Design review of a minibinder against a DUF1491 domain-containing protein

The starting design was an 81-residue minibinder of three helices, modelled with its second helix lying across a helix and neighbouring loops of the target, a DUF1491 domain-containing protein from Alphaproteobacteria.

Target sequence: MVRLPSKLWVEALIRTVEVAGSSAFVVQKGDAERGDTLIKVSRLDGTAAAYTPSTNLEGERVFRNLLAQGVGPDEASVDAYIKRARSRDSDLWVVEIEDREGRHFLTEDIED

Starting binder sequence: SKEAARKRRFERDRKKYANDQEFLIEQISLLAVVKEFYAQLTKRVKRANGGGPPNAKQQEELDLVKEAVIKVALNIRDVLQ

Structure prediction before any mutation:
């Protein structure tokens, strides 16, 4: 099966966030078809988290919380990571979710 | 109200397209993706519960994604009227 275009996936995520009453926006527009994705969740209190896609042992897409890699819980460390990621990959989608409960709204499995 | 908020977002998004045919094609594509989100989340909940039913928090998550599916379907209906 052809993988979903990255742009459509991002649009669907933002729609889900908006339905929940929170906000999300594109910080960096990536390649519409195959761009990788980086998700920031800001709690609006100086803390945030970053999530990146990965593949599990069964070949399924999952997301990983980057806290174990020293990214977060302070928003500044998340923003520094994002700045580095953007400098290395102009095709990267960066999406910021603003949710006081820290929800990421991702439907894939989350590995921390 | 939730319906008023949906209609506001619908009109905002509709204005971004040259015509209703292009908007409709995008809404149909979006519907497919949010339906996949619902299927993925259902699978994740079932896996976490060993096949058992969702708990209250998991049900809230499922309901949010289901609501997104319904709202995109309503947008498609509204374009076709």
């Amino acid at each position: 099966m052809v993988r979903l275009p990255s742009k459509l996936w991002v649009e669907a995520l933002i729609r889900t966030v908006e339905v929940a009453g929170s906000s999300a926006f594109v910080v960096q527009k990536g390649d519409a078809e195959r761009g990788d994705t980086l998700i920031k969740v800001s709690r609006l209190d100086g803390t945030a988290a970053a999530y990146t896609p990965s593949t599990n042992l069964e070949g399924e897409r999952v997301f990983r919380n980057l806290l174990a890699q020293g990214v977060g819980p302070d928003e500044a460390s998340v923003d520094a990571y994002i700045k580095r990621a953007r400098s290395r990959d102009s095709d990267l989608w960066v999406v910021e979710i603003e949710d006081r409960e820290g929800r990421h709204f991702l439907t894939e499995d989350i590995e921390d | 109200s939730k319906e008023a908020a949906r209609k506001r977002r619908f009109e905002r998004d509709r204005k971004k397209y040259a015509n209703d045919q292009e908007f409709l094609i995008e809404q149909i594509s979006l519907l497919a993706v949010v339906k996949e989100f619902y299927a993925q989340l259902t699978k994740r909940v079932k896996r976490a519960n060993g096949g058992g039913p969702p708990n209250a928090k998991q049900q809230e998550e499922l309901d949010l994604v289901k609501e997104a599916v319904i709202k995109v379907a309503l947008n498609i209906r509204d374009v076709l009227q």

On binder helix 2, S29, L30, V33, V34 and F37 covered a mostly nonpolar patch around target L4, L8, W9, A12 and L13, while Q40, L41, R44 and R47 met the target loop from L106 to D109. Helix 1 formed salt bridges with target R15 and E18, and helix 3 rested against target V19 and A20. All structures and outcomes here were computed, with each effect judged from a prediction of the interface and nothing measured in a lab.

The first variant, L41I/E67R, changed a helix 2 leucine that lay against target T107 and a helix 3 glutamate that lay against target V19. The predicted effect was negative, and the starting design remained the current lead. Both new residues kept those partners, but binder R12 lost its salt bridge to target E18, Q40 its contact with target E108, and R44 its hydrogen bond to the backbone of target L106. The binder may have shifted, though neither substitution could be singled out.

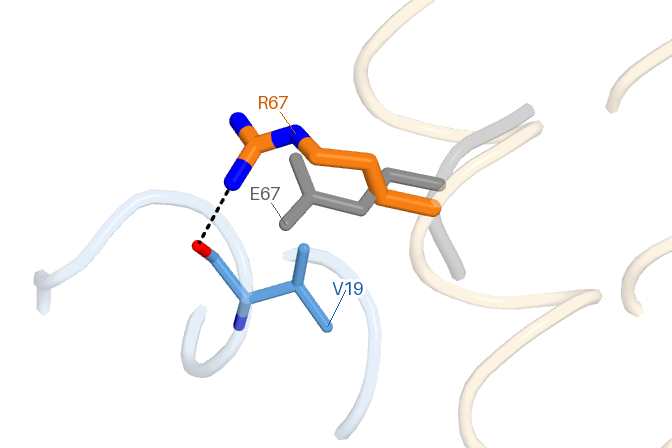
E67R beside target V19, with the old side chain in gray, the new one in orange and the target in blue. In every panel, a dashed line is a polar contact in that particular model; the discussion ignores those that don't recur across predictions.

V33L/F37Y enlarged two residues in the middle of helix 2. V33 had touched target L4 and A12, and F37 had sat among target W9, A12, L13 and T107. The predicted effect was strongly negative. The binder could no longer be placed with confidence, so there were no new contacts to interpret. Crowding of a closely fitted patch was one possible cause.

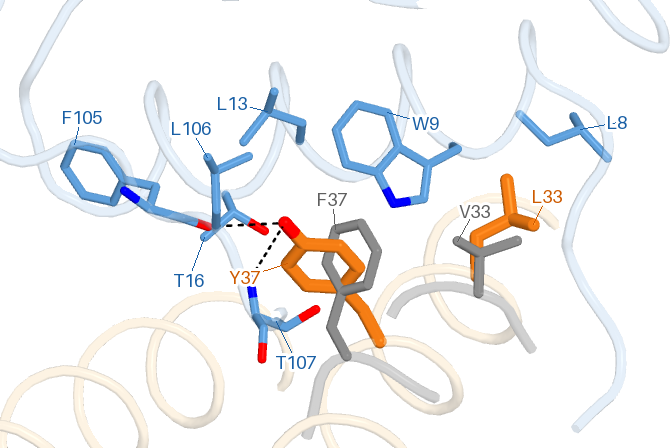
V33L/F37Y with target residues including L8, W9, L13 and T107.

In helix 3, L64I replaced a leucine that touched target A20. This had a positive predicted effect, and the variant became the current lead. I64 still touched A20, so the contacts did not explain the gain. Isoleucine is as nonpolar as leucine but branches nearer the backbone, a shape that may have suited this surface better.

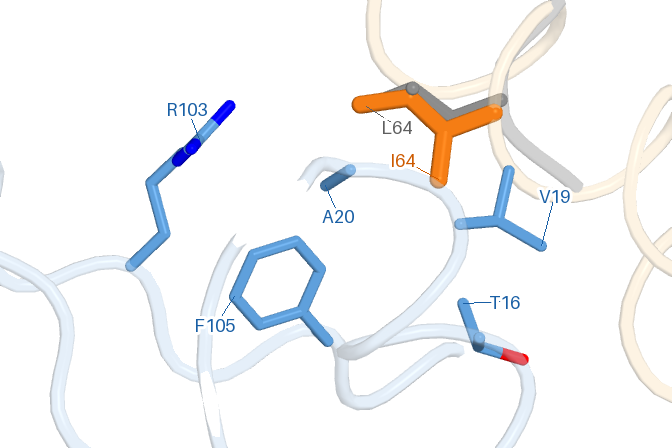
L64I among target T16, V19, A20, R103 and F105.

V33S/F37H put polar side chains in place of the valine over target L4 and A12 and the phenylalanine beside target W9 and L13. Against the current lead, the predicted effect was negative. S33 hydrogen-bonded to the backbone of target L8, and H37 kept the old ring's neighbours while hydrogen-bonding to W9, but binder Q40 stopped packing against target T107 and E108. The new hydrogen bonds probably did not repay the loss of nonpolar packing and the cost of taking polar groups out of water.

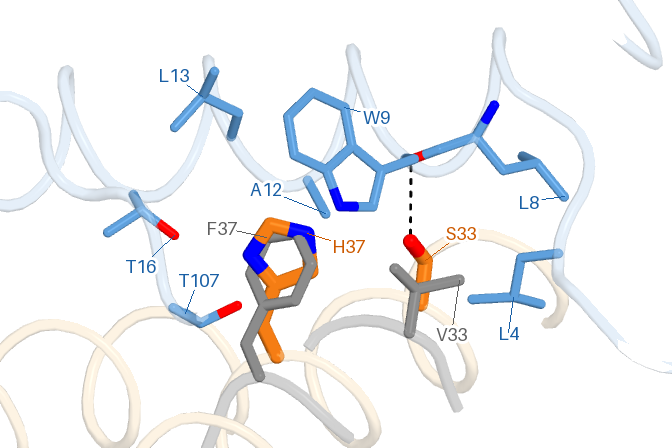
V33S/F37H with target residues including L4, L8, W9 and A12.

E26W removed a helix 2 glutamate that sat near the like charge of target E11. The predicted effect was neutral, and the substitution was not kept. The tryptophan lay against target K7, L8 and E11, which suggested that neither extra contact nor relief of repulsion counted for much at this edge.

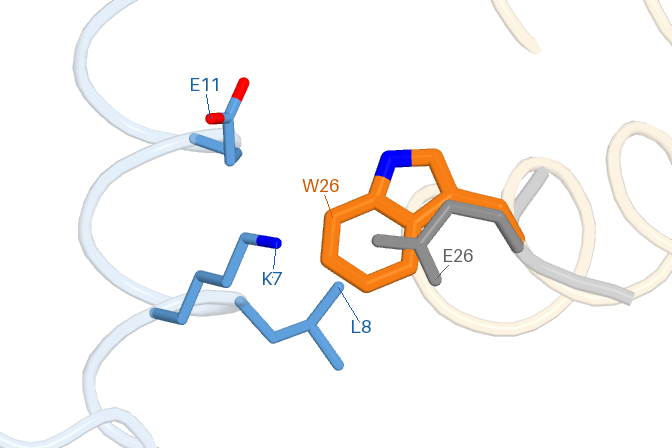
E26W next to target K7, L8 and E11.

F37I/V72W exchanged the ring beside target W9 and L13 for a smaller branched side chain and enlarged a helix 3 valine that only grazed target R15. The result was a large negative predicted effect. No reliable placement emerged. The isoleucine may have left a gap or the tryptophan may have obstructed helix 3, and this pair could not distinguish the two.

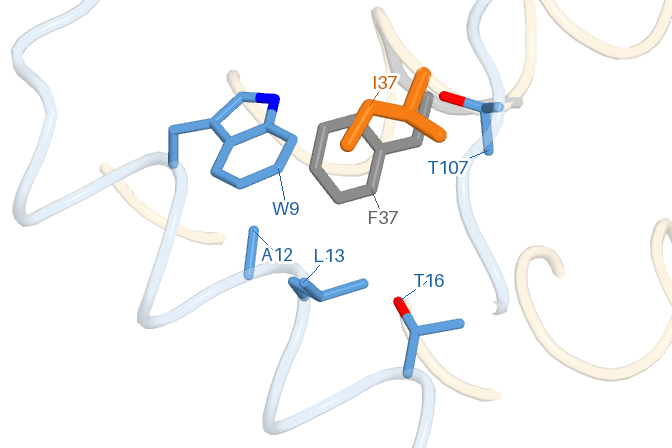
F37I laid onto the earlier design's pose, with target W9, A12, L13, T16 and T107.

E36K reversed the charge of a helix 2 residue in marginal contact with target M1. The prediction was essentially unchanged, and the current lead stayed. The lysine reached target L4, but the sign of the charge seemed to matter little beside these nonpolar residues.

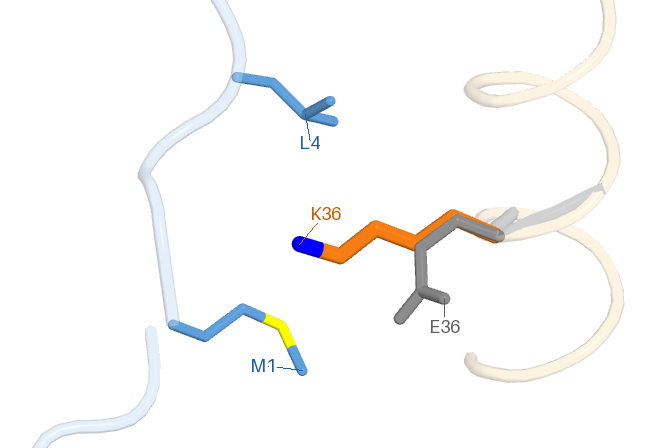
E36K near target M1 and L4.

E36K/I64K combined that reversal near target M1 with a lysine in place of the isoleucine on target A20. Its predicted effect was strongly negative, and the binder's position became uncertain. Because E36K alone had been neutral, I64K was the likely cause, presumably because it put a charge at a site suited to nonpolar packing.

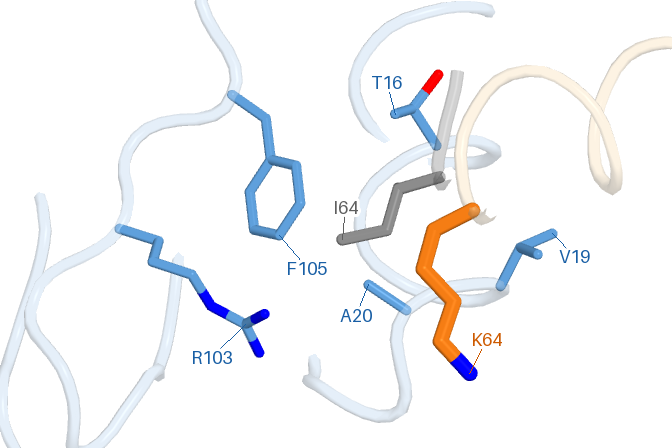
I64K among target T16, V19, A20, R103 and F105.

A68I added bulk to a helix 3 alanine that had only brushed target T16 and V19. The predicted effect was negative by a wide margin. I68 pressed against target R15, T16 and V19, and binder R9 now sat near the like charge of R15. The alanine had probably allowed helix 3 to approach closely, so that a larger residue added contact at the expense of the overall fit.

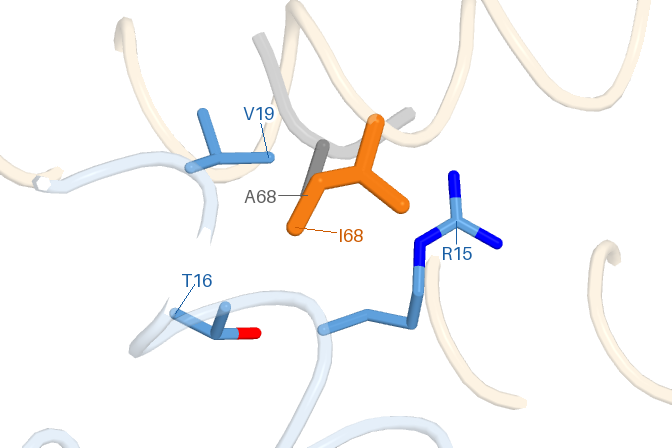
A68I facing target R15, T16 and V19.

On helix 1, R9A shortened an arginine that formed a salt bridge with target E18 in the current lead. There was no appreciable predicted effect, and the alanine was not adopted. It made no lasting contact with the target, so that salt bridge appeared dispensable, as exposed ion pairs often are.

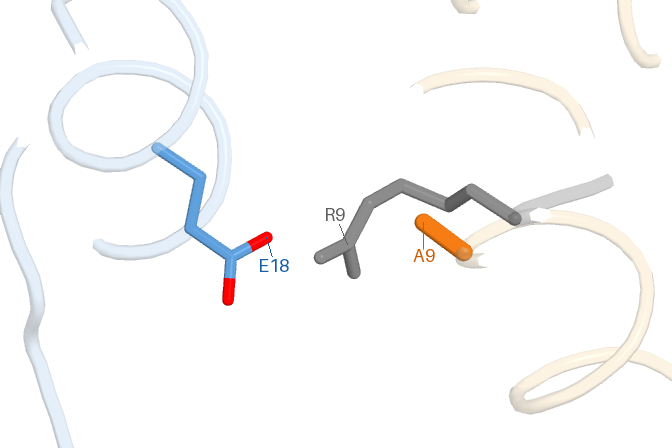
R9A opposite target E18.

L30I/F37I placed two isoleucines on helix 2, where L30 had touched target E11 and A12 and F37 had touched target W9, A12, L13 and T107. A strongly negative predicted effect followed. I37 retained only T107, I30 traded A12 for target R15, binder V33 left A12, and Q40 lost its hold on T107. New contacts, including a salt bridge from binder E26 to target K7, did not compensate. Helix 2 seemed to have slipped off the nonpolar patch, plausibly for want of the ring, although L30I could have contributed.

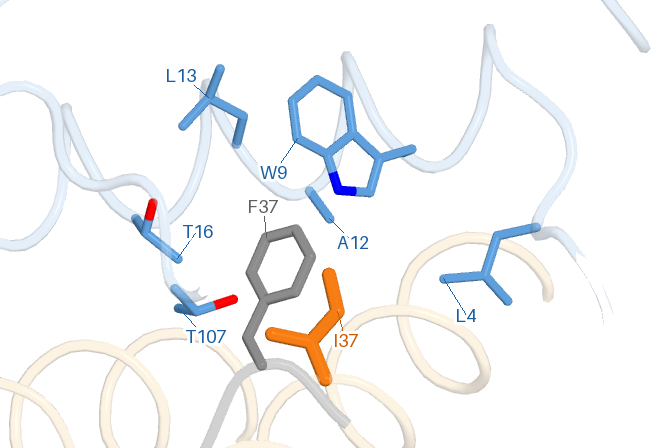
F37I with target residues including W9, A12, L13 and T107.

R9Q replaced the arginine paired with target E18 by an uncharged polar residue. The predicted effect was neutral, leaving the current lead in place. Like alanine, glutamine found no steady partner, which supported the view that the interface did not depend on this side chain.

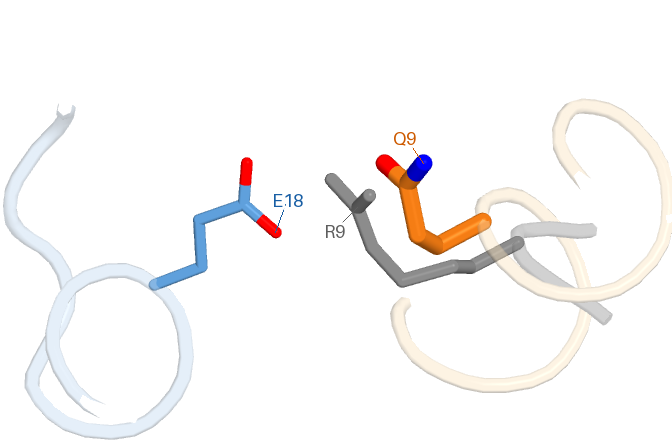
R9Q opposite target E18.

V34L lengthened a helix 2 valine that rested on target A12. The predicted effect was positive, and the substitution joined L64I in the current lead. L34 still rested on A12, and the only new contact brought binder R9 near the like charge of target R15, which hardly explained a gain. Leucine may have filled the space over the small alanine more fully, and it also favors a helix more than valine does.

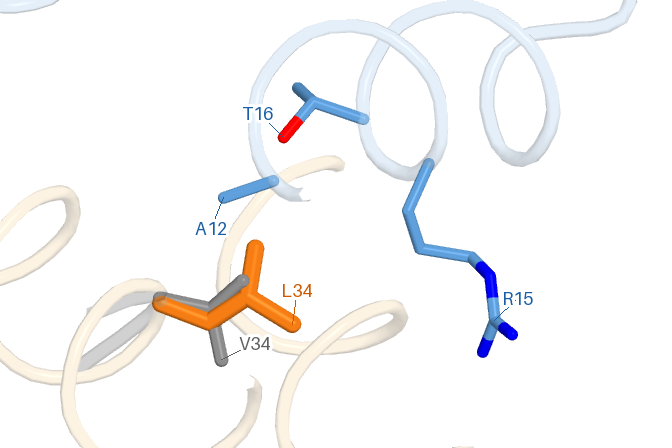
V34L beside target A12, R15 and T16.

E36I/K71E changed a helix 2 glutamate that had no stable target contact in the current lead and a helix 3 lysine that skimmed target V19. Together they had a positive predicted effect, and both were carried forward. I36 lay against target M1 and L4, and E71 formed a salt bridge with target R15. The bridge to target E18 passed from binder R9 to R12, which also came near R15, and binder E60 lost a bridge to target R103. Each substitution matched its surroundings, one nonpolar and one charged, so either or both could have been responsible.

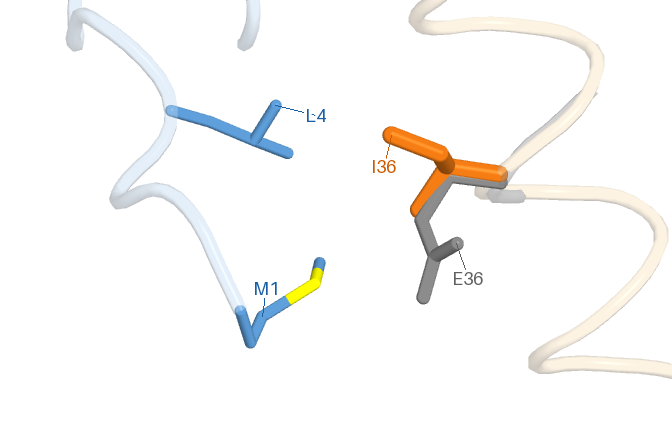
E36I near target M1 and L4.

E67K reversed the charge of a helix 3 glutamate that by then made only slight contact with target V19. The predicted effect was negligible, and the current lead was retained. K67 leaned on V19, probably through its hydrocarbon stem, with no charged target partner to favor either sign.

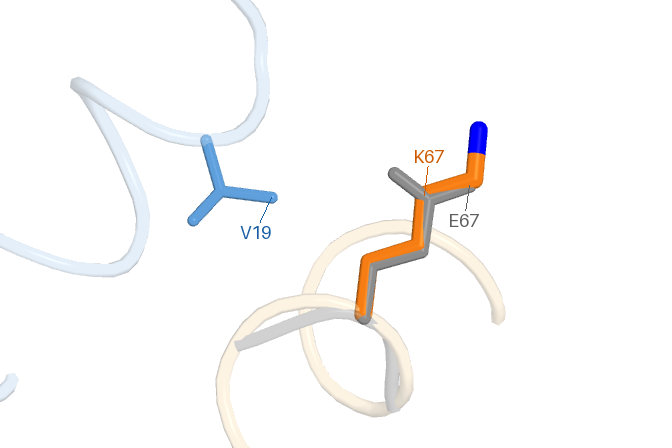
E67K beside target V19.

V65L extended a helix 3 valine at the fringe of target T16 and T107. This proved neutral in the prediction and was not taken forward. L65 made fuller contact with T16, so there appeared to be room for a larger residue but little to gain from it.

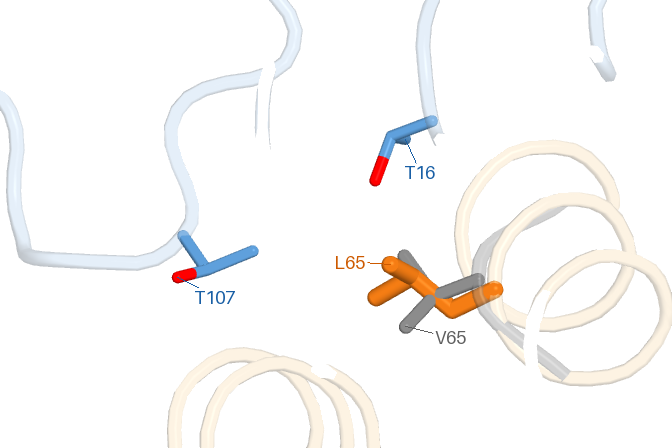
V65L near target T16 and T107.

R44L replaced a helix 2 arginine that hydrogen-bonded to the backbone of target L106 and E108 and lay against T107 and D109. The variant came out about level with the current lead and was set aside. Those hydrogen bonds disappeared, as did the salt bridge from binder R47 to target D109, while L44 touched E108 and D109. Either the packing compensated or these polar contacts, in competition with water, had contributed little.

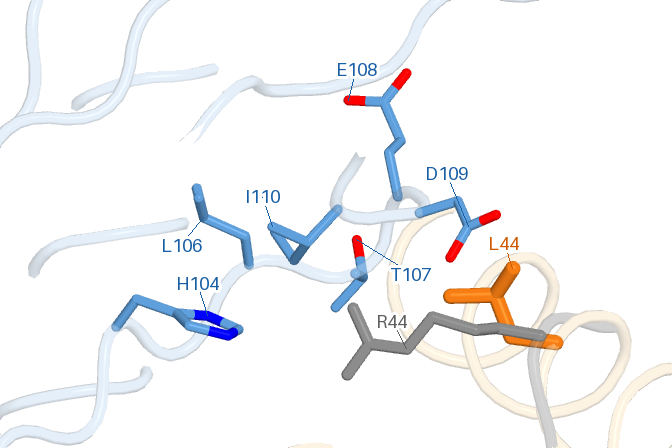
R44L with target residues including L106, T107, E108 and D109.

R47A removed the helix 2 arginine paired with target D109. The predicted effect was neutral, and the current lead did not change. A47 had no consistent target contact, while binder E60 regained its salt bridge to target R103, which may have offset the loss.

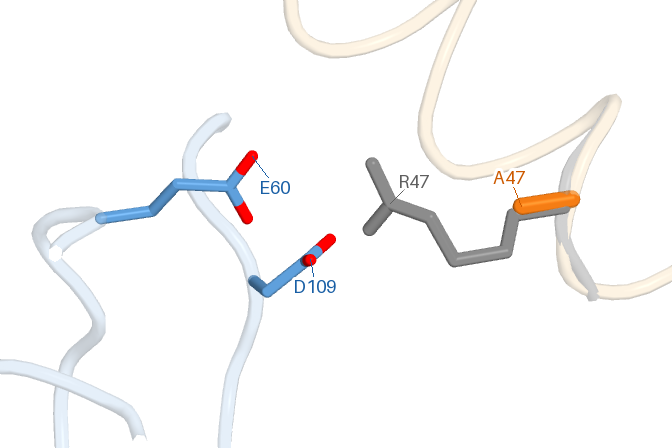
R47A with target E60 and D109.

R47Y put an aromatic ring in place of the same partner of target D109. It made no clear predicted difference and was not kept. The tyrosine did not settle on the target, and the bridge from binder E60 to target R103 again appeared. With small and large replacements both tolerated, this position seemed peripheral.

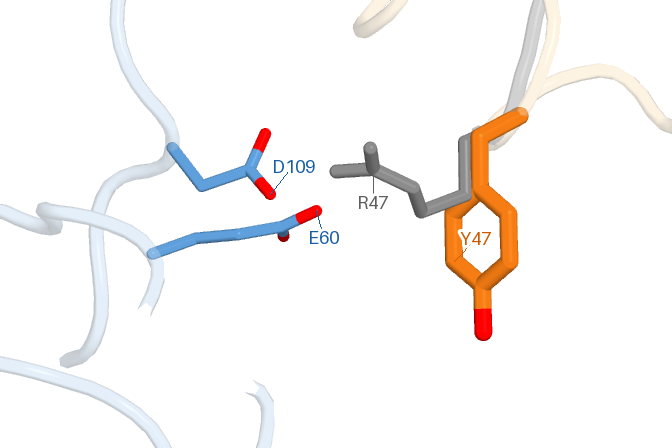
R47Y with target E60 and D109.

The best design overall carried V34L/E36I/L64I/K71E. Relative to the start, the combined predicted effect was strongly positive, and the interface was modelled with confidence.

Final binder sequence: SKEAARKRRFERDRKKYANDQEFLIEQISLLAVLKIFYAQLTKRVKRANGGGPPNAKQQEELDIVKEAVIEVALNIRDVLQ

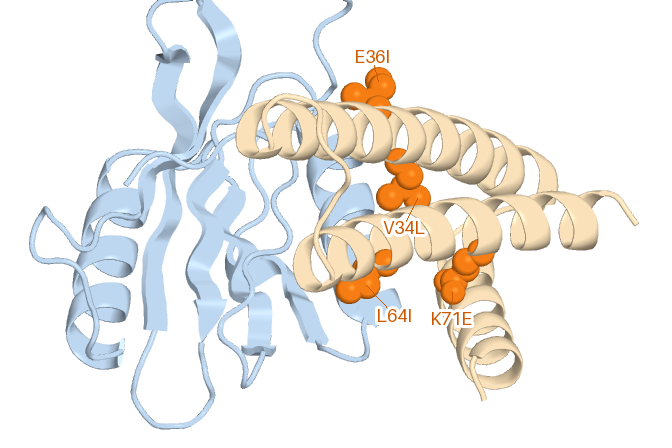
The whole final complex, with the target in pale blue, the binder in pale orange and the side chains that differ from the start as orange spheres.

The predictions favored a closely fitted nonpolar face on helix 2, with binder L30, V33, L34 and F37 gathered around target A12 and the phenyl ring reaching target W9, L13 and T107. Leucine did better than valine at binder position 34. Every variant that replaced F37 fared worse, although each carried a second substitution, so the case for keeping L30, V33 and F37 applied to them as a group. On helix 3, the predictions favored isoleucine at 64 against target A20 and the small alanine at 68 beside target V19. They also favored, as a pair, a nonpolar residue at 36 against target M1 and L4 and an acidic one at 71 opposite target R15.

The changes to avoid, on the same computed evidence, were bulk at binder position 68, a positive charge at 64, enlarging 33 and 37 together or making both polar, the pairs containing F37I, and L41I/E67R. Binder positions 9, 26, 44, 47, 65 and 67 tolerated the single substitutions tried without benefiting from them. Added contacts at these margins counted for less in the predictions than the shape and nonpolar character of the side chains lying along the target helix.